# An antibody Fv against the S1 domain of Ehrlichia polyribonucleotide nucleotidyltransferase

The target was the S1 motif domain of polyribonucleotide nucleotidyltransferase, an RNA-degrading enzyme, from Ehrlichia chaffeensis. The site spanned several strands and their adjoining loops, mixing hydrophobic and charged side chains.

Target sequence: GKVFEGTVVEIMKFGAFVSFLGGKKGLVHISEIRNEHISSVGSVISLNDKVKVLVIGIDREHIQLSMR

Starting Fv: VH: QVQLQQSGPRLVRPSQTLSLTCAISGDSISSPVSIWNWIRQSPSRGLEWLGYTAVVKGVYNDYAVSVKSRITVNPDTSRNQFTLQLNSVTPEDTALYYCARALLGTGFKYWGQGTLVTVSS VL: QSALTQPASVSGSPGQSITISCTGTSSDVEILDTVSWYQQHPDKAPKVLLYYVSERPSGVSSRFSGSKSGNTASLTISGLQAEDQADYHCSSSLSDGTNVFGGGTKLTVL

Co-folded model of the target and the binder:
């Protein structure tokens, strides 16, 4: 399926890295965390949060995710 | 094959600005999961992460607390390179400076060749 | 002061297994989940051996393995070889997205 459950493993100013599917990692860009604008990633999500993510792109080995 | 090539002066006087450049070949500075870092190494402090720039739908920067009042890391997308500027240097800034690329949380996989910068009168 | 503490030196003989520790001072175990390990030979840039505690990039020997228990991450080198003599560094991102390195460990192969 397109929607997976993942765990937040790293928070950066530009987004969050999420582990899913037994060890795959992808980036949720800050613009993809909520439908509305947010000023910081850490104000909305925390390390080890369980989140639902949609794969919105794969560029070579880089997986792009969305939480919207 | 990604390669990082460093350039810049080797000797800087106290109170001046240390400026280094890291040229990227084999991929784009705008790669969506790439984090472009500066790291330095000295006998007294070992490896010390200084800061990064990331070009991911905008330019994002973060810096180590120890230097954040004096440091700027800037991308130059037209030349596919990024720079370090460290203001108001003292002899304690003498170190071997590296640029490095991190991908998707895989640690610092790609490193430049290193530039030994001496801060001295 | 680094948030990550490593022993200054360790030693072992060829064929043995050795372990290098990296201990965080944080009560937040999540900082250590981002631990990476680097090997550095003299006059060379560091080379990543492991990231996210135990993940090994392609081209890195399976003799290098990693683990975490409580507030300590460990790098284990099995089947020690002369060329493993080098400095070893651990690194972690912090909860604010910045990074720190441990003080480094010199491995001597006897």
């Amino acid at each position: 399926g397109k929607v997976f459950e993942g765990t937040v493993v790293e928070i950066m100013k530009f987004g969050a890295f999420v582990s899913f599917l037994g060890g795959k990692k992808g980036l949720v860009h800050i613009s993809e965390i909520r439908n509305e604008h947010i000023s910081s990633v850490g104000s909305v999500i925390s390390l080890n949060d369980k989140v639902k993510v949609l794969v919105i792109g794969i560029d070579r080995e880089h997986i792009q995710l969305s939480m919207r | 094959q990604v390669q990082l090539q460093q350039s810049g002066p080797r000797l800087v006087r106290p109170s001046q600005t240390l400026s280094l450049t890291c040229a990227i070949s084999g991929d784009s500075i705008s790669s969506p999961v790439s984090i472009w870092n500066w790291i330095r190494q000295s006998p007294s402090r070992g490896l010390e992460w200084l800061g990064y720039t990331a070009v991911v739908k905008g330019v994002y920067n973060d810096y180590a607390v120890s230097v954040k009042s004096r440091i700027t890391v800037n991308p130059d997308t037209s030349r596919n390179q990024f720079t370090l500027q460290l203001n108001s240097v003292t002899p304690e800034d003498t170190a071997l400076y590296y640029c490095a690329r991190a991908l998707l949380g895989t640690g610092f996989k790609y490193w430049g060749q290193g530039t030994l910068v001496t801060v001295s009168s | 002061q680094s948030a990550l503490t490593q022993p200054a030196s360790v030693s072992g003989s060829p064929g043995q297994s050795i372990t290098i520790s990296c201990t965080g001072t944080s009560s937040d175990v999540e900082i250590l989940d981002t631990v990476s390990w680097y090997q550095q030979h003299p006059d060379k840039a560091p080379k990543v051996l492991l990231y996210y505690v135990s993940e090994r990039p392609s081209g890195v020997s399976s003799r290098f393995s990693g683990s975490k228990s409580g507030n300590t991450a460990s790098l284990t080198i099995s089947g020690l070889q002369a060329e493993d003599q080098a400095d070893y560094h651990c690194s972690s991102s912090l909860s604010d997205g910045t990074n720190v390195f441990g003080g480094g460990t010199k491995l001597t192969v006897l």

All structures and binding outcomes here were computed, and none was measured experimentally. Numbering is sequential along each chain. Binder residues are marked VH or VL, and unmarked residues belong to the target. Each mutant was made from the best design so far, called the parent sequence.

## 1. VH V33H, VH L103Y and VL E55W

VH Val33 originally lay against Leu27 and His62, VH Leu103 touched His62, and VL Glu55 formed a salt bridge with Lys25. With these swaps in place, the Fv was predicted to bind far more loosely, and they were dropped.

The mutant could not be placed reliably on the target, so no contacts explained the loss. Crowding near His62 and removal of the charge pair were both possible causes.

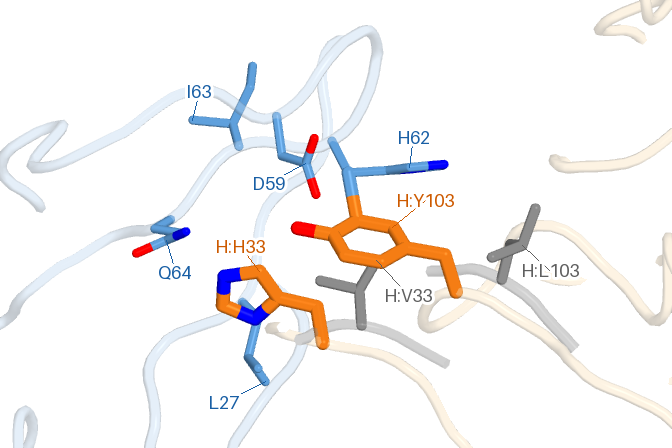
VH V33H and VH L103Y near Leu27 and His62, with old side chains gray, new ones orange and target residues blue. In every panel, a dashed line is a polar contact in that particular model; some don't hold up in repeat predictions, and the text doesn't count them.

## 2. VH D27E, VH V56W and VL Y52W

VH Asp27 paired with Arg60, VH Val56 met His29, and VL Tyr52 rested on Val9 and Lys25. The swaps left the Fv a weaker predicted binder and were discarded.

The salt bridge survived, VH Trp56 added Phe14 and Leu27, and VL Trp52 added Phe17. Other contacts shifted, however: VH Val33 lost Leu27 and VH Tyr52 lost Met12. The bulky indoles may have displaced useful packing.

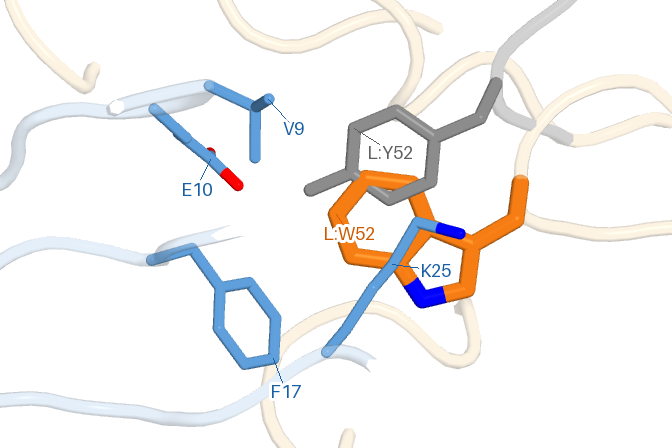
VL Y52W beside Val9, Phe17 and Lys25.

## 3. VH Y52L, VH K57L and VL D96L

VH Tyr52 covered Met12 and Phe14, VH Lys57 leaned on His29, and VL Asp96 grazed Ile11. The effect of the leucines was to reduce predicted binding sharply, and the parent sequence stood.

The modelled complex was too uncertain to interpret. Losing the aromatic ring over Phe14 may have mattered, but that swap was never tested alone.

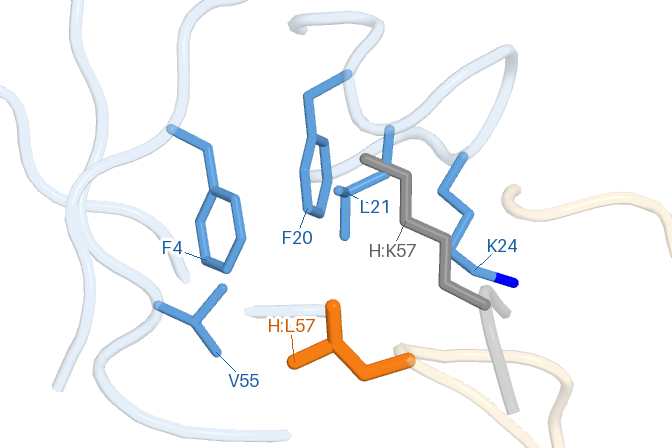
VH K57L, with the old binder laid onto the new pose, near Phe20, Leu21 and Lys24.

## 4. VH V33Y, VL E30S and VL S93R

VH Val33, in CDR-H1, touched Leu27 and His62. VL Ser93, in CDR-L3, hydrogen-bonded to Glu10, while VL Glu30 had no lasting contact. Here the swaps raised predicted binding, and the mutant became the parent sequence.

VH Tyr33 kept the valine's partners, reached Ile63 and Gln64, and hydrogen-bonded to their backbone. VL Arg93 formed a salt bridge with Glu10 and lay along Met12, and VL Ser30 brushed Leu47. Broader packing and charge pairing probably helped, although their shares could not be separated.

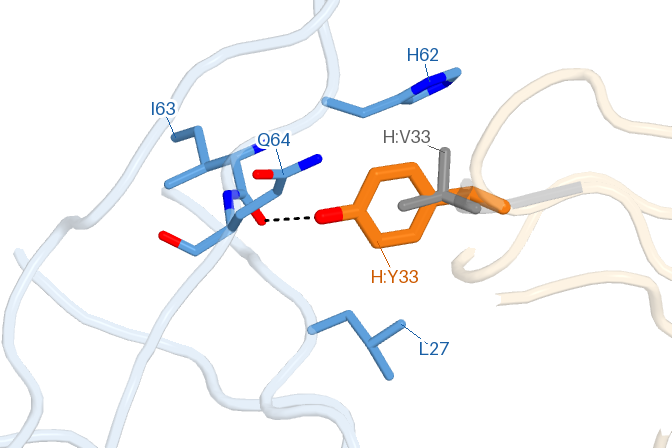
VH V33Y among Leu27, His62, Ile63 and Gln64.

## 5. VH Y60W

VH Tyr60, in CDR-H2, sat against Phe14 and Ile30. Once tryptophan was introduced, the modelled interaction persisted at about the same strength, and the swap was set aside.

The larger ring also reached Lys13, while VL Tyr52 lost its packing against Glu10. These changes may have offset each other.

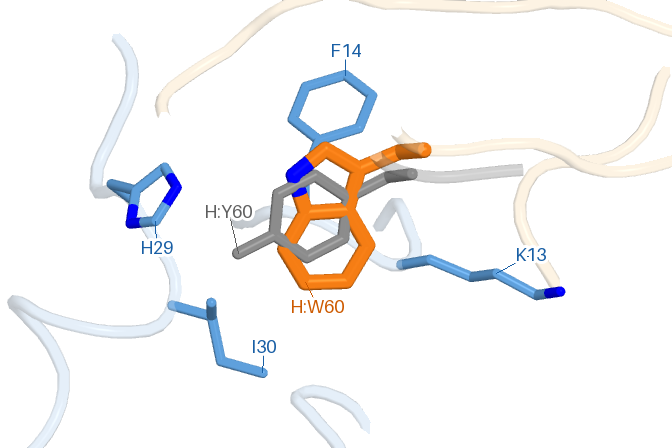
VH Y60W beside Lys13, Phe14 and Ile30.

## 6. VH Y33F

VH Tyr33 lay across Leu27 and His62 and bonded to the backbone of Ile63 and Gln64. Removing its hydroxyl gave roughly equal predicted affinity, and tyrosine was retained.

VH Phe33 lost those hydrogen bonds but stayed on Leu27, His62 and Ile63, adding Phe17 and Gly26. VH Lys57 also gained a salt bridge with Glu32. The hydroxyl thus seemed dispensable, perhaps because new contacts compensated.

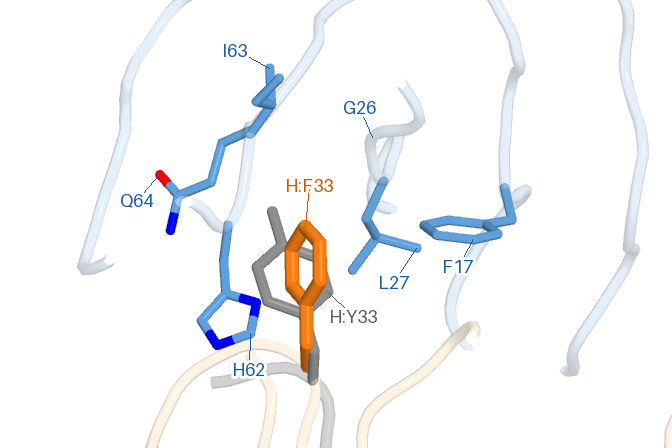
VH Y33F among Phe17, Leu27, His62 and Ile63.

## 7. VH Y60W, VH T106S and VH K109D

VH Tyr60 touched Phe14 and Ile30, whereas VH Thr106 and VH Lys109, in CDR-H3, had no stable partners on the target. With these swaps, the Fv was predicted to bind much as before, and none was kept.

The tryptophan again reached Lys13. Both CDR-H3 positions stayed clear of the target, which may explain why even a charge reversal was tolerated.

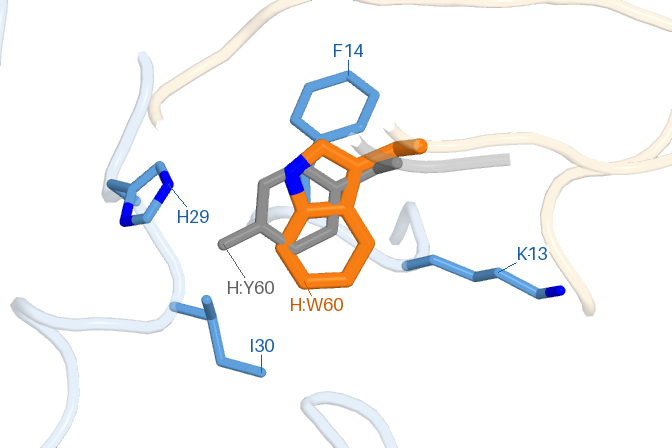
VH Y60W with Lys13, Phe14, His29 and Ile30.

## 8. VH Y33H, VH Y60H and VH L104M

VH Tyr33 spanned Leu27 and His62 through Gln64, VH Tyr60 met Phe14 and Ile30, and VH Leu104 rested on Phe17 and Leu27. The swaps left a weaker binder in the prediction and were rejected.

VH His33 made hydrogen bonds but no longer packed against Ile63 or Gln64, and VH His60 lost Ile30. VH Met104 kept Phe17 and exchanged Leu27 for Met12 and Phe14. The smaller, more polar histidines probably covered these hydrophobic patches less well.

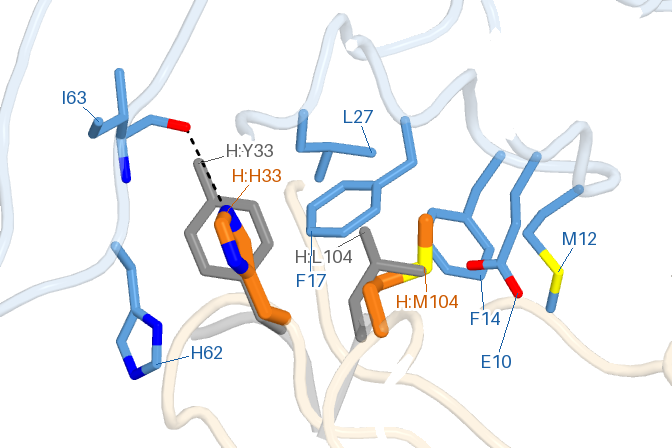
VH Y33H and VH L104M near Met12, Phe17, Leu27 and His62.

## 9. VH Y60W, VL I31Y and VL N99L

VH Tyr60 still lay on Phe14 and Ile30, and neither VL Ile31 nor VL Asn99 engaged the target consistently. What this mutant did to predicted binding was improve it slightly, so all three swaps were carried forward.

VH Trp60 added Lys13, VL Tyr31 skimmed Leu47, and VL Leu99 remained unengaged. Elsewhere, VH Tyr33 gained Gly26 and a hydrogen bond to the Leu27 backbone, and VH Ile35 met Phe17. Since the tryptophan alone had been neutral, the VL swaps probably contributed, perhaps indirectly.

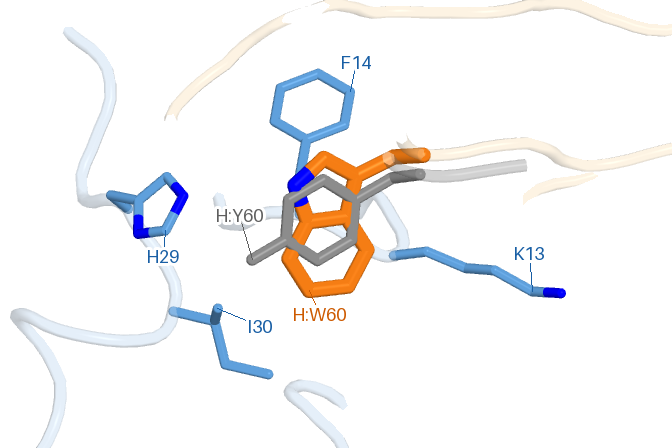
VH Y60W against Lys13, Phe14 and Ile30.

## 10. VH T106S

VH Thr106 now lay just within reach of Glu10. Here serine raised computed binding slightly and entered the parent sequence.

It too only grazed Glu10, and VH Asn61 lost a backbone hydrogen bond to Lys13. The contacts did not explain the gain.

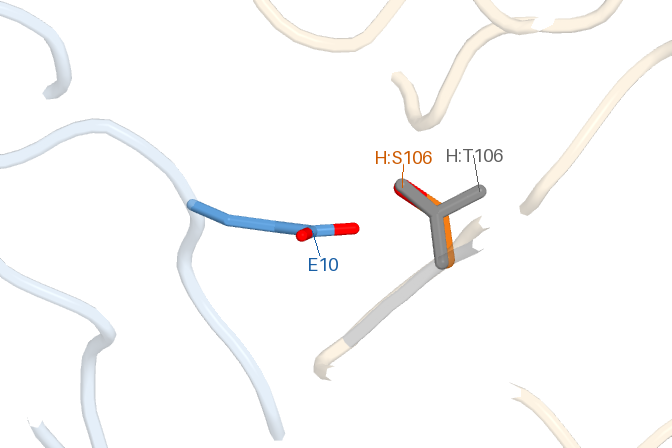
VH T106S beside Glu10.

## 11. VH S34A, VL T34S and VL V35A

Of these CDR-H1 and CDR-L1 residues, only VL Thr34 touched the target steadily, at Glu10. Once the swaps were introduced, the predicted interaction strengthened, and the mutant became the parent sequence.

VL Ser34 stayed on Glu10, while VL Asp33 and VL Tyr52 both gained packing against Val9. Smaller side chains may have let the loops settle closer to that strand.

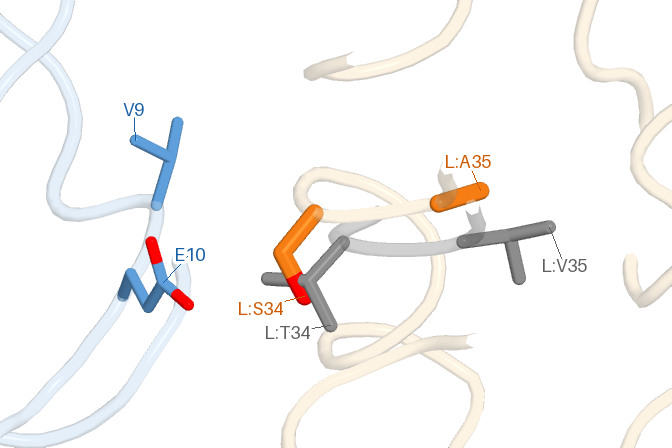
VL T34S and VL V35A near Val9 and Glu10.

## 12. VH I35W, VL R93Y and VL S95I

VH Ile35 contacted Phe14 and Phe17, VL Arg93 engaged Glu10 and Met12, and VL Ser95 touched Leu47. The mutant showed a large loss of predicted affinity and was abandoned.

No trustworthy arrangement of the complex emerged. Tyrosine could not replace the arginine's charge, and tryptophan may have crowded the phenylalanines, but the cause remained unresolved.

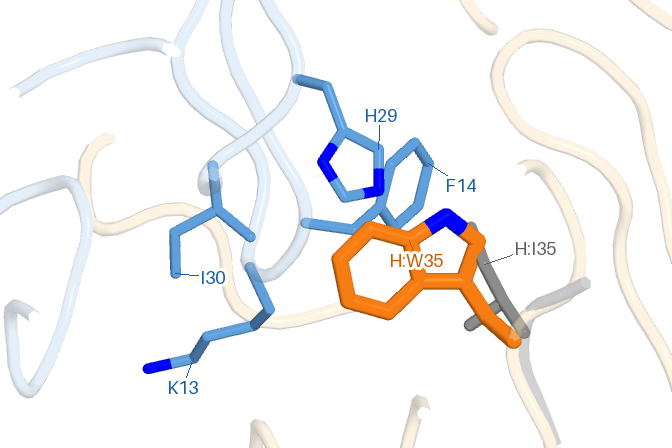
VH I35W, with the old binder laid onto the new pose, near Phe14 and His29.

## 13. VH Y33V, VH K57Q and VL S34F

VH Tyr33 covered Leu27, His62 and Gln64, VH Lys57 met His29, and VL Ser34 touched Glu10. With these swaps, the Fv was expected to bind far more loosely, so the parent sequence remained.

VH Val33 fell short of Gln64, while VH Gln57 kept His29. VL Phe34 met Val9 and Leu47 instead of Glu10, and VL Asp33 lost Val9. Hydrogen bonds from VH Pro32 to His62 and from VH Tyr52 to Lys13 also disappeared. Removing the VH ring and adding bulk in CDR-L1 may both have hurt.

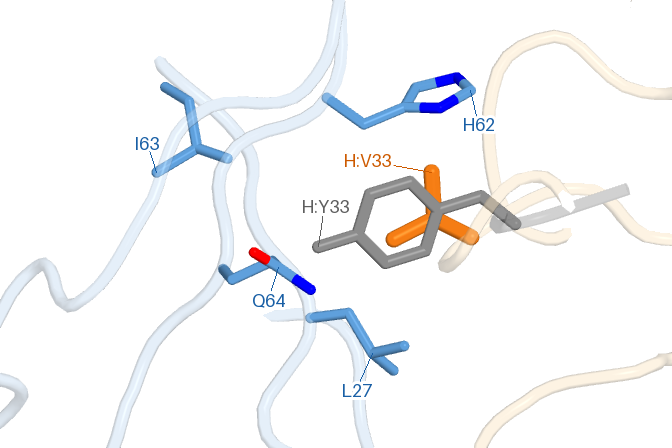
VH Y33V among Leu27, His62 and Gln64.

## 14. VH A54E, VH N61E and VL E55Q

VH Ala54 touched Phe14, VH Asn61 brushed Lys13, and VL Glu55 paired with Lys25. The swaps left an about equally good predicted binder and were not retained.

Both new glutamates kept their predecessors' contacts, and VL Gln55 replaced the salt bridge with a hydrogen bond. A neutral polar partner apparently sufficed for Lys25, although contacts also shifted elsewhere.

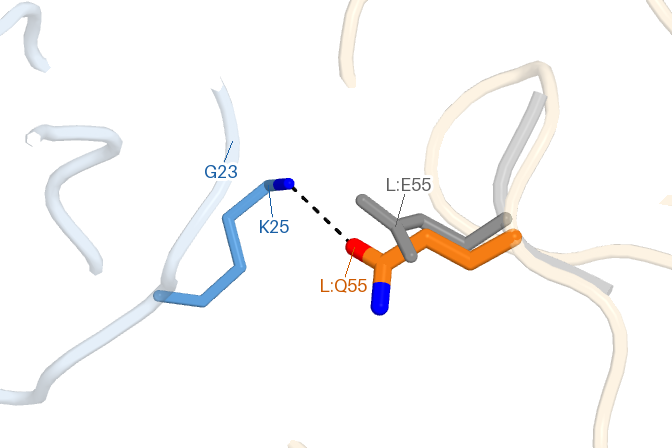
VL E55Q near Gly23 and Lys25.

## The resulting design and the target's preferences

Mutant 11 was the best design, predicted to bind far better than the starting Fv and modelled with a confident interface. It carried V33Y, S34A, Y60W and T106S in VH, and E30S, I31Y, T34S, V35A, S93R and N99L in VL.

Final Fv: VH: QVQLQQSGPRLVRPSQTLSLTCAISGDSISSPYAIWNWIRQSPSRGLEWLGYTAVVKGVWNDYAVSVKSRITVNPDTSRNQFTLQLNSVTPEDTALYYCARALLGSGFKYWGQGTLVTVSS VL: QSALTQPASVSGSPGQSITISCTGTSSDVSYLDSASWYQQHPDKAPKVLLYYVSERPSGVSSRFSGSKSGNTASLTISGLQAEDQADYHCSSRLSDGTLVFGGGTKLTVL

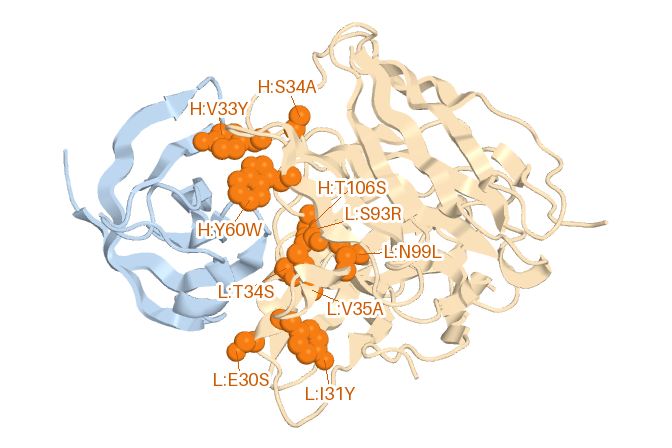
The final complex, with the target pale blue, the binder pale orange and side chains that differ from the start as orange spheres.

The predictions favored tyrosine or phenylalanine at VH 33, over Leu27 and His62. The patch formed by Met12, Phe14 and Phe17 was covered by hydrophobic and aromatic side chains: VH Ile35, VH Tyr52, VH Val56, VH Leu104, and tryptophan or tyrosine at VH 60.

Nearby charges took complementary partners. Glu10 paired with VL Arg93 and, in the final model, hydrogen-bonded to VH Ser106 and VL Tyr52, while Lys25 accepted glutamate or glutamine at VL 55. Small residues at VH 34, VL 34 and VL 35 were favored as a group.

The warnings all came from combined swaps and were therefore tentative. The predictions disfavored mutants that put histidine or valine at VH 33, removed VH Tyr52 or VL Arg93, or placed bulkier aromatics at VH 35, VH 56, VH 103, VL 34, VL 52 or VL 55.